The target is a cytochrome b5 heme-binding domain-containing protein from Saccharomycetales: MPDSIVITDDPISLGSNSSKDDEEPVLEGKFTPKTLYKFNGFDTEKIYIGVKGKVYDVSKGRNFYGPSGPYSNFAGHDASRGLALNSFDLECVRSFDEPLDPLDDLTREQQASLDGWEEMFKEKYPCIGTLVNEDDL

The starting binder is an antibody Fv: VH: QVQLQESGPGLVKPSQTLSLTCSFSGFSLSALNAAVGWIRQPSGKGLEWLAHIFWNDDKTYNPSLKSRLTISKDTSKNQVSLKITSVTAADTAVYFCARVFFATNIFESWGQGTLVTVSS VL: DIQMTQSTSSLSASVGDRVTITCRASQSDVPVVNWYQQKPGKAVKLLIYWTKRLQSGVPSRFSGSGSGTDYTLTISSLQQEDFATYFCQQDYSLPVTFGQGTKLEIK

Predicted complex (target, then binder):
């Protein structure tokens, strides 16, 4: 039997029931770009962002990441490149139907910026899972 | 180098509208990561956040003052303006503008401040 | 609203002293705190962000720590130029709020 306390991925398991705000904290879950995309504060009230392969619940930061917020481009996406470059350009955010950005071209300074942002997200927002490509499920 | 400078009327009578301008250099509000905020400090007291404006014209206001505040920008002039309507003596303060650090509410670079006194 | 309290309004210390300034959040879910320095006649300066990270150009004698409700700014060896008022700030929830300030006086 699957260990239900270890591998429950509520966004995938709720694919047919998506858009509900009754999600419980997941002890460990896996998101893909497609399952993460729904958590943009518009399709669901929850707002999730990927940072360095982890998924954070940034719903309390709705003024920033919500649909009317200035940083809504990150909502439901892997924000890693944008944070590394301090940029909201659409080029920094891949479409939900593309593979995750491997981030293998960052300069040392850009990597240090991203590491600093990761520390902030770890301190400021709940980590609720990991972000992987669909092929790695 | 990022620099910000506030300007204002110095003296405003009660019930009038206070208008402030923040002029800045070293960054542009056309940049996709730019934001400017306003903070005030009554004499001998702490700091009170008033409002932010972002490059894309998104705005946030302190809820306790929102009905009296209007923030706006002129990107071509590198200026941000703040208006406060129906002022009272409680609005007497030094007013600061500041550059907001990318995707945060952290005030990275501040102006020197401008004193505004509300008095009959 | 989250209130930030600096219970000490004024501290006196000598050059070379280790100084600690404290800040308490009204809610335990404040995850990080920022610190600012204000000197008379000068622009306010960001010192520490996200509790413990030094802003560029800030001397290493400044450090920050804390979690939950209790946060501190430490100056390991006080210098003459450190005479100023220090403010803590939470940026987690709107409205953004600051502590009332702690004035550091050098004897």
């Amino acid at each position: 039997m699957p260990d239900s306390i270890v591998i429950t991925d509520d966004p995938i398991s709720l694919g047919s029931n998506s858009s509900k705000d009754d999600e419980e904290p997941v002890l460990e879950g896996k998101f893909t770009p497609k399952t993460l995309y729904k958590f943009n504060g518009f399709d669901t009230e929850k707002i999730y962002i990927g940072v360095k392969g982890k998924v954070y619940d940034v719903s309390k930061g709705r003024n920033f990441y919500g649909p009317s917020g200035p940083y809504s481009n990150f909502a439901g996406h892997d924000a890693s490149r944008g944070l590394a470059l301090n940029s909201f350009d659409l080029e920094c955010v891949r479409s939900f139907d593309e593979p995750l950005d491997p981030l293998d071209d960052l300069t040392r300074e850009q990597q240090a910026s991203l590491d600093g942002w990761e520390e902030m997200f770890k301190e400021k927002y709940p980590c609720i899972g990991t972000l992987v490509n669909e092929d790695d499920l | 180098q990022v620099q910000l400078q506030e300007s204002g009327p110095g003296l405003v009578k009660p019930s009038q509208t206070l208008s402030l301008t923040c002029s800045f250099s070293g960054f542009s509000l056309s940049a996709l990561n730019a934001a400017v905020g306003w903070i005030r400090q009554p004499s001998g007291k702490g700091l009170e956040w008033l409002a932010h404006i972002f490059w894309n014209d998104d705005k946030t206001y302190n809820p306790s003052l929102k009905s009296r505040l209007t923030i706006s920008k002129d990107t071509s002039k590198n200026q941000v303006s703040l208006k406060i309507t129906s002022v009272t003596a409680a609005d007497t303060a030094v007013y600061f503008c500041a550059r907001v650090f990318f995707a945060t509410n952290i005030f990275e670079s501040w102006g020197q401040g401008t004193l505004v006194t509300v008095s009959s | 609203d989250i209130q930030m309290t600096q219970s000490t309004s004024s501290l006196s210390a000598s050059v070379g002293d280790r100084v600690t300034i404290t800040c308490r959040a009204s809610q335990s879910d404040v995850p990080v705190v920022n610190w600012y320095q204000q000197k008379p006649g000068k622009a306010v300066k960001l010192l520490i962000y996200w509790t413990k990270r030094l802003q560029s150009g800030v001397p290493s004698r400044f450090s920050g720590s804390g979690s939950g409700t209790d946060y501190t700014l430490t100056i390991s060896s006080l210098q003459q130029e450190d005479f100023a008022t220090y403010f803590c700030q939470q940026d987690y929830s709107l409205p953004v709020t600051f502590g009332q300030g702690t004035k550091l006086e050098i004897k």

The site combines helical target residues F64, W117 and M120 with loops bearing P70, Y71, N86 and F88, and a charged stretch of E119, E123 and K124. The heavy chain covers the loops and aromatic rings, while the light chain meets M120 and the charges. Numbering is sequential along each chain. All structures and binding changes here are computational predictions, not experimental observations.

## Candidate 1

Heavy-chain N56->W is predicted to be strongly affinity-reducing relative to the starting design, the first baseline. In CDR-H2, the asparagine rests against target P70. The tryptophan cannot be placed reliably, so crowding by its larger side chain is only a possible explanation.

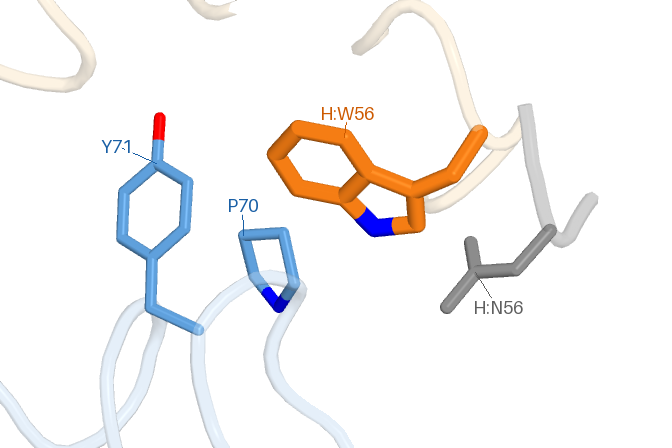
Heavy-chain N56->W near target P70 and Y71, with the old side chain gray, the new one orange and target residues blue. Each close-up shows one of several predicted models, with close polar atoms joined by dashes; a bond that most other predictions lack is treated as absent in the text.

## Candidate 2

According to the model, heavy-chain L32->K + light-chain P31->D likely diminishes binding. The leucine grazes target F88 and D89, and the proline lies against target K124. Both new charges look complementary to their neighbours, but no dependable pose emerges to show salt bridges.

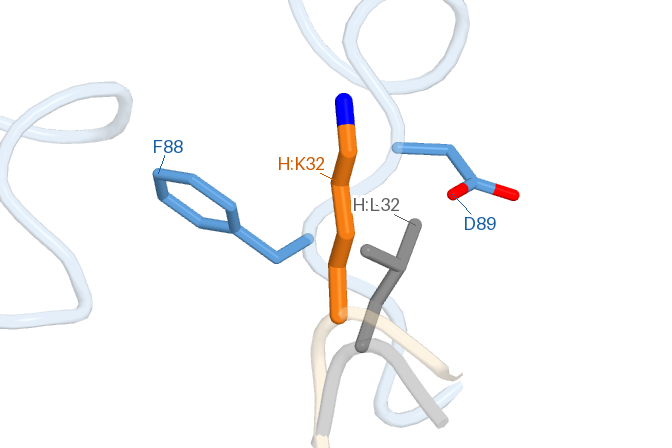
Heavy-chain L32->K near target F88 and D89.

## Candidate 3

For heavy-chain L32->I + A103->V, the computed change in binding is a decrease. A103, in CDR-H3, contacts target Y71 and W117 and hydrogen-bonds to Y71 through its own backbone. A branched side chain may fit poorly there, but the new geometry is uncertain and either substitution could be responsible.

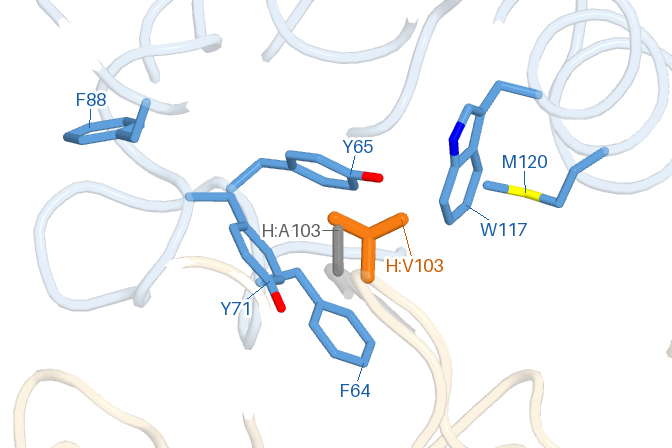
Heavy-chain A103->V among target F64, Y65, Y71, F88, W117 and M120.

## Candidate 4

Light-chain P31->E + L94->N is modelled as affinity-reducing. Polar groups replace nonpolar side chains that touch target K124 and N63, respectively. Lost packing is a plausible cost, although neither new residue has a trustworthy position. The starting design remains the baseline.

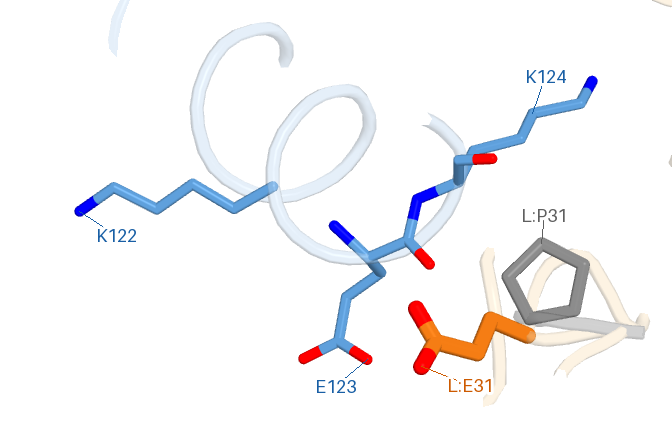
Light-chain P31->E, laid onto the baseline pose, near target K122, E123 and K124.

## Candidate 5

The model indicates that heavy-chain D58->V likely enhances binding greatly. Both side chains contact target P70, but valine presumably suits its nonpolar ring better, with no charge to strip of water.

Elsewhere, heavy-chain N56 gains a hydrogen bond to the P70 backbone, heavy-chain F101 reaches target N86, and light-chain K52 pairs with target E119. Light-chain D91 loses its salt bridge to target K124. This candidate becomes the baseline.

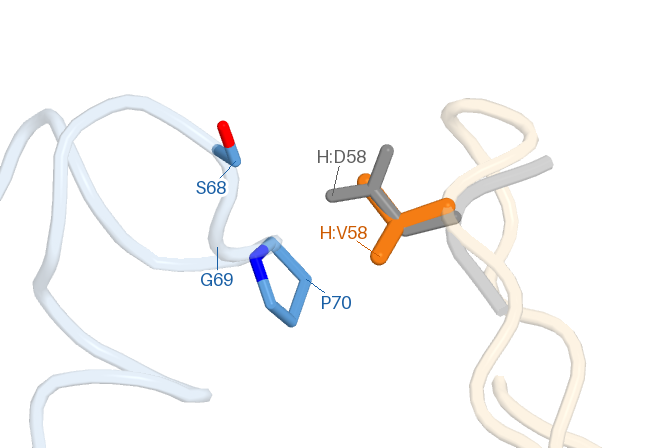
Heavy-chain D58->V beside target S68, G69 and P70.

## Candidate 6

With heavy-chain F54->I + F102->Y, predicted binding decreases. F102 nestles among target Y71, F74, L83, N86, S87, F88 and W117; the tyrosine keeps only W117. Isoleucine holds target P70 but loses Y71. The pose shifts, breaking the hydrogen bonds from heavy-chain N33 and N56. The added hydroxyl may be hard to accommodate, though its effect cannot be separated from the loss of the F54 ring.

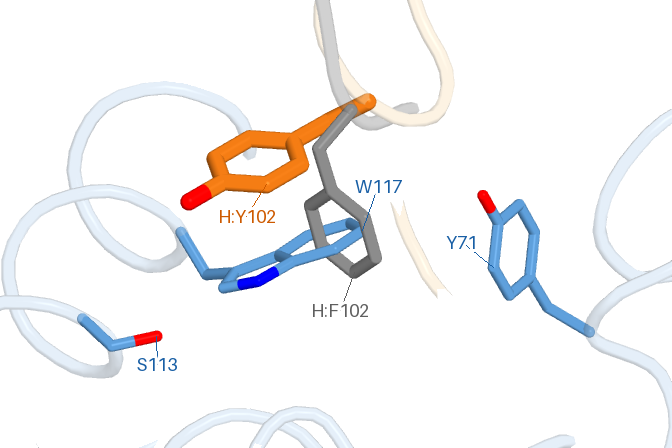
Heavy-chain F102->Y near target Y71, S113 and W117, with the old binder laid onto the new pose.

## Candidate 7

The prediction classes heavy-chain N33->S + A103->F as affinity-reducing. Serine touches target F88 but lacks the asparagine's hydrogen bond to the target N86 backbone. The new phenylalanine reaches widely, including to target Y71 and F74, while heavy-chain F102 loses those same partners. The adjacent rings may compete for space, so extra contacts at one position need not help the whole.

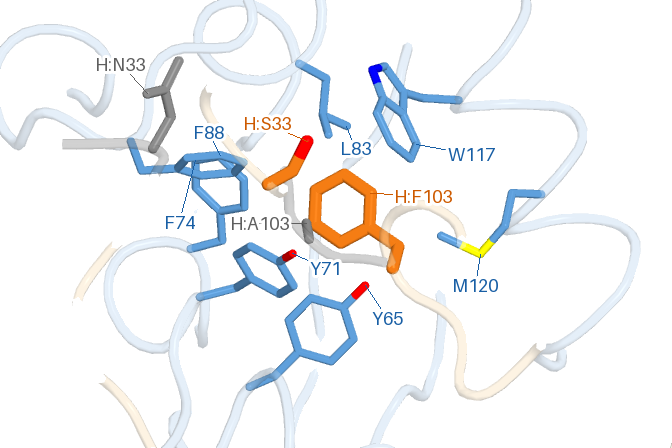
Heavy-chain N33->S + A103->F with target Y71, F74, F88 and W117.

## Candidate 8

By the model's account, heavy-chain L32->S + W55->F likely enhances binding. Where leucine only leans on target F88 and D89, serine hydrogen-bonds to both backbones and to the D89 side chain. Phenylalanine keeps the tryptophan's contact with F88 but releases target P70 and Y71, and heavy-chain F54 picks up target F64. The new hydrogen bonds offer a plausible explanation, but neither substitution is tested alone. Both enter the baseline.

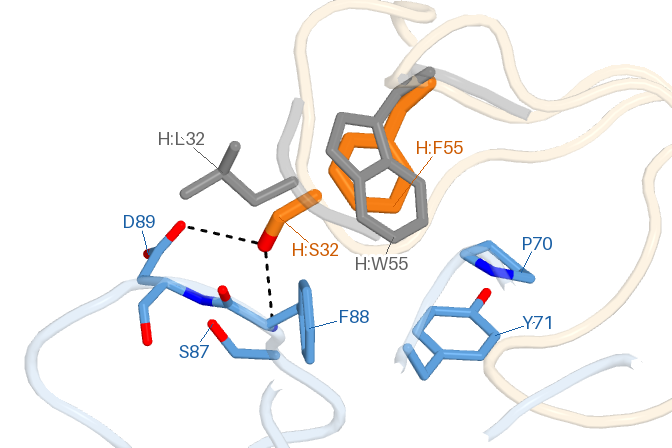
Heavy-chain L32->S + W55->F with target P70, Y71, S87, F88 and D89.

## Candidate 9

The expected change for light-chain W50->L + R53->A is a decrease in binding. In CDR-L2, tryptophan spans target G116, W117 and M120, whereas leucine reaches only M120. Alanine gives up the arginine's salt bridge to target E119. Reduced coverage of this helix probably contributes to the loss.

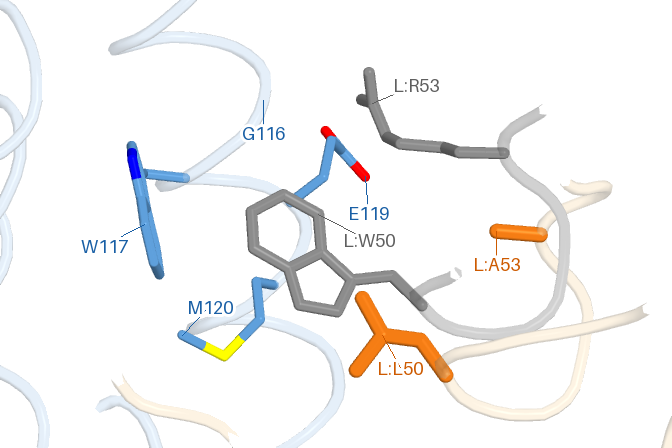
Light-chain W50->L + R53->A against target G116, W117, E119 and M120.

## Candidate 10

Heavy-chain F102->R + light-chain R53->K is computed to be affinity-reducing. Lysine preserves the salt bridge to target E119. The new arginine hydrogen-bonds to target N86 and, through its backbone, to Y71, but abandons the ring's packing against target F74 and F88. Heavy-chain S32 also loses its bonds to the target backbone. The new polar contacts seem poor compensation in such nonpolar surroundings.

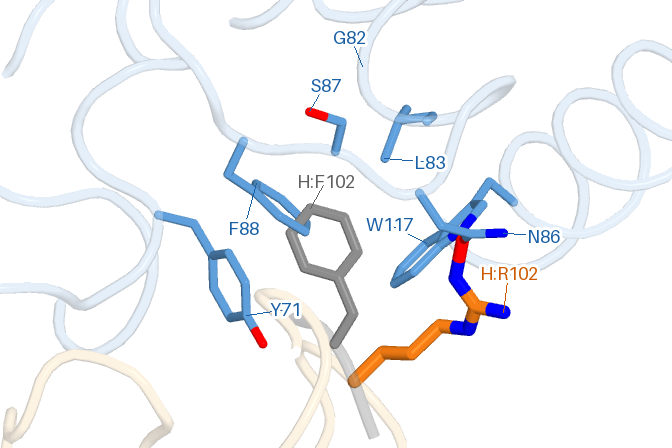
Heavy-chain F102->R among target Y71, L83, N86, F88 and W117.

## Candidate 11

The model suggests that light-chain V32->L + Y92->N likely enhances binding. The longer leucine keeps target K124 and extends to M120, a natural nonpolar partner. At position 92, tyrosine's packing against K124 gives way to a hydrogen bond from the asparagine's backbone. Either change could supply the gain, and both join the baseline.

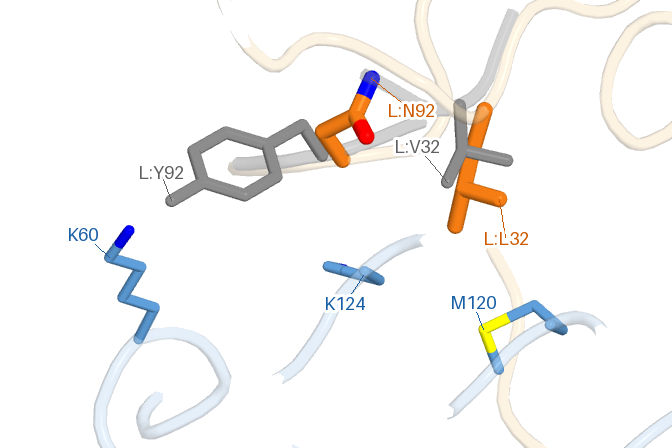
Light-chain V32->L + Y92->N near target K60, M120 and K124.

## Candidate 12

For light-chain R53->S, predicted binding is essentially unchanged. Serine makes no lasting target contact, so the salt bridge to target E119 disappears, as does the contact of light-chain P31 with target K124. The bridge appears dispensable, perhaps because light-chain K52 also pairs with E119. The baseline keeps its arginine.

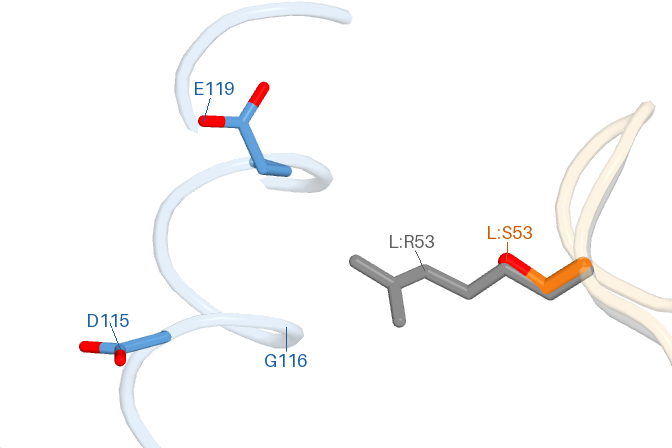
Light-chain R53->S near target D115, G116 and E119.

## Candidate 13

Heavy-chain N105->A + light-chain P31->N is predicted to be affinity-reducing. Position 105 only brushes target F64 with either residue. The proline meets target E123 and K124, while its replacement retains only K124. Proline's shape or rigidity may matter, but these small contact changes do not settle the cause.

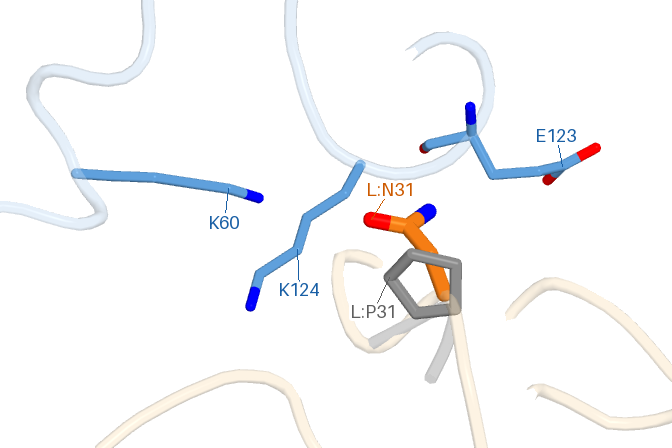
Light-chain P31->N near target K60, E123 and K124.

## Candidate 14

In the model, heavy-chain F102->V likely diminishes binding. Valine still touches target Y71 and F88 but falls short of F74, L83, N86, S87 and W117. This substitution isolates position 102, and suggests that nonpolar character is insufficient without the ring's size and shape.

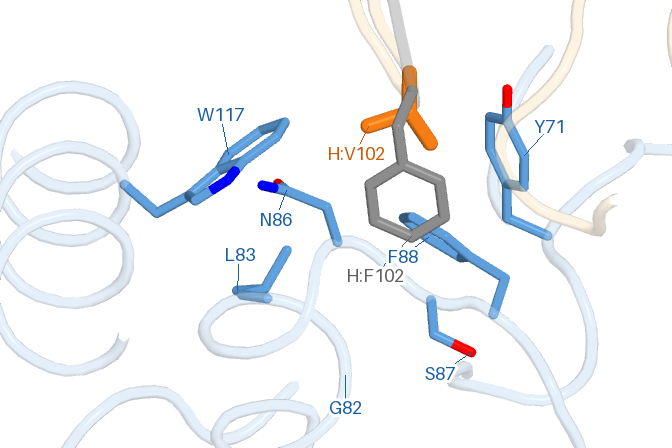
Heavy-chain F102->V among target Y71, L83, N86, S87, F88 and W117.

## Candidate 15

The computed change for heavy-chain F54->I + V58->S is a large decrease in binding. Isoleucine keeps target P70 and Y71 but loses F64. Valine sits against target G69 and P70, whereas serine scarcely reaches P70. The result fits a preference for nonpolar packing at position 58, although the missing F54 ring may share the cost.

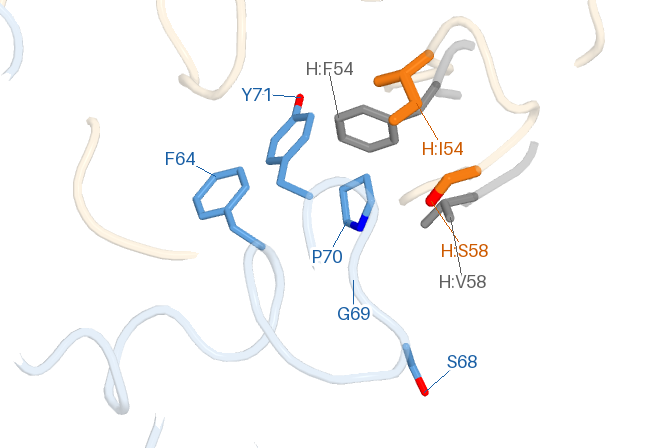
Heavy-chain F54->I + V58->S with target F64, G69, P70 and Y71.

## The resulting design

Candidate 11 is the best overall and is predicted to bind far better than the start. It carries heavy-chain L32->S + W55->F + D58->V and light-chain V32->L + Y92->N.

Its sequence is: VH: QVQLQESGPGLVKPSQTLSLTCSFSGFSLSASNAAVGWIRQPSGKGLEWLAHIFFNDVKTYNPSLKSRLTISKDTSKNQVSLKITSVTAADTAVYFCARVFFATNIFESWGQGTLVTVSS VL: DIQMTQSTSSLSASVGDRVTITCRASQSDVPLVNWYQQKPGKAVKLLIYWTKRLQSGVPSRFSGSGSGTDYTLTISSLQQEDFATYFCQQDNSLPVTFGQGTKLEIK

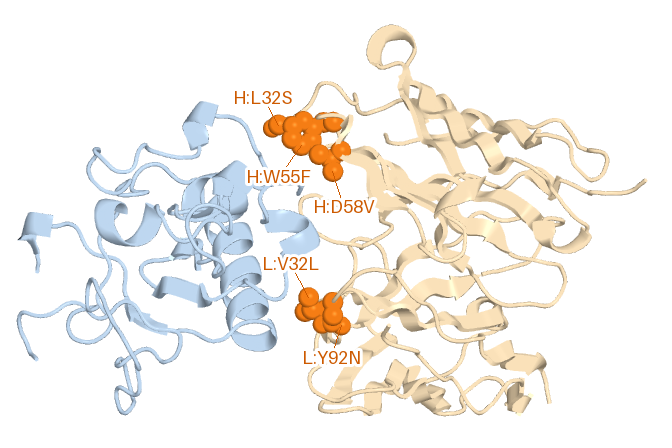
The whole final complex, with the target pale blue, the binder pale orange and side chains that differ from the start as orange spheres.

The predictions favor a nonpolar centre supplied by the heavy chain. Single substitutions support valine at heavy-chain 58, against target G69 and P70, and phenylalanine at heavy-chain 102, among target Y71, F74, L83, F88 and W117.

Paired substitutions give less certain guidance for the surroundings. On the heavy chain they favor aromatic F54 and F55, a small A103, and polar S32 and N33 that hydrogen-bond to the target loop from N86 to D89. On the light chain they favor P31, L32 and W50 covering the target helix from W117 to K124, with N92 bonding to K124 through its backbone. The salt bridge from light-chain R53 appears optional.

The modelled results argue against tryptophan at heavy-chain 56, charged or small polar residues at heavy-chain 58, and replacement of heavy-chain F102. More tentatively, they discourage added bulk at heavy-chain 103 and polar replacements for light-chain P31.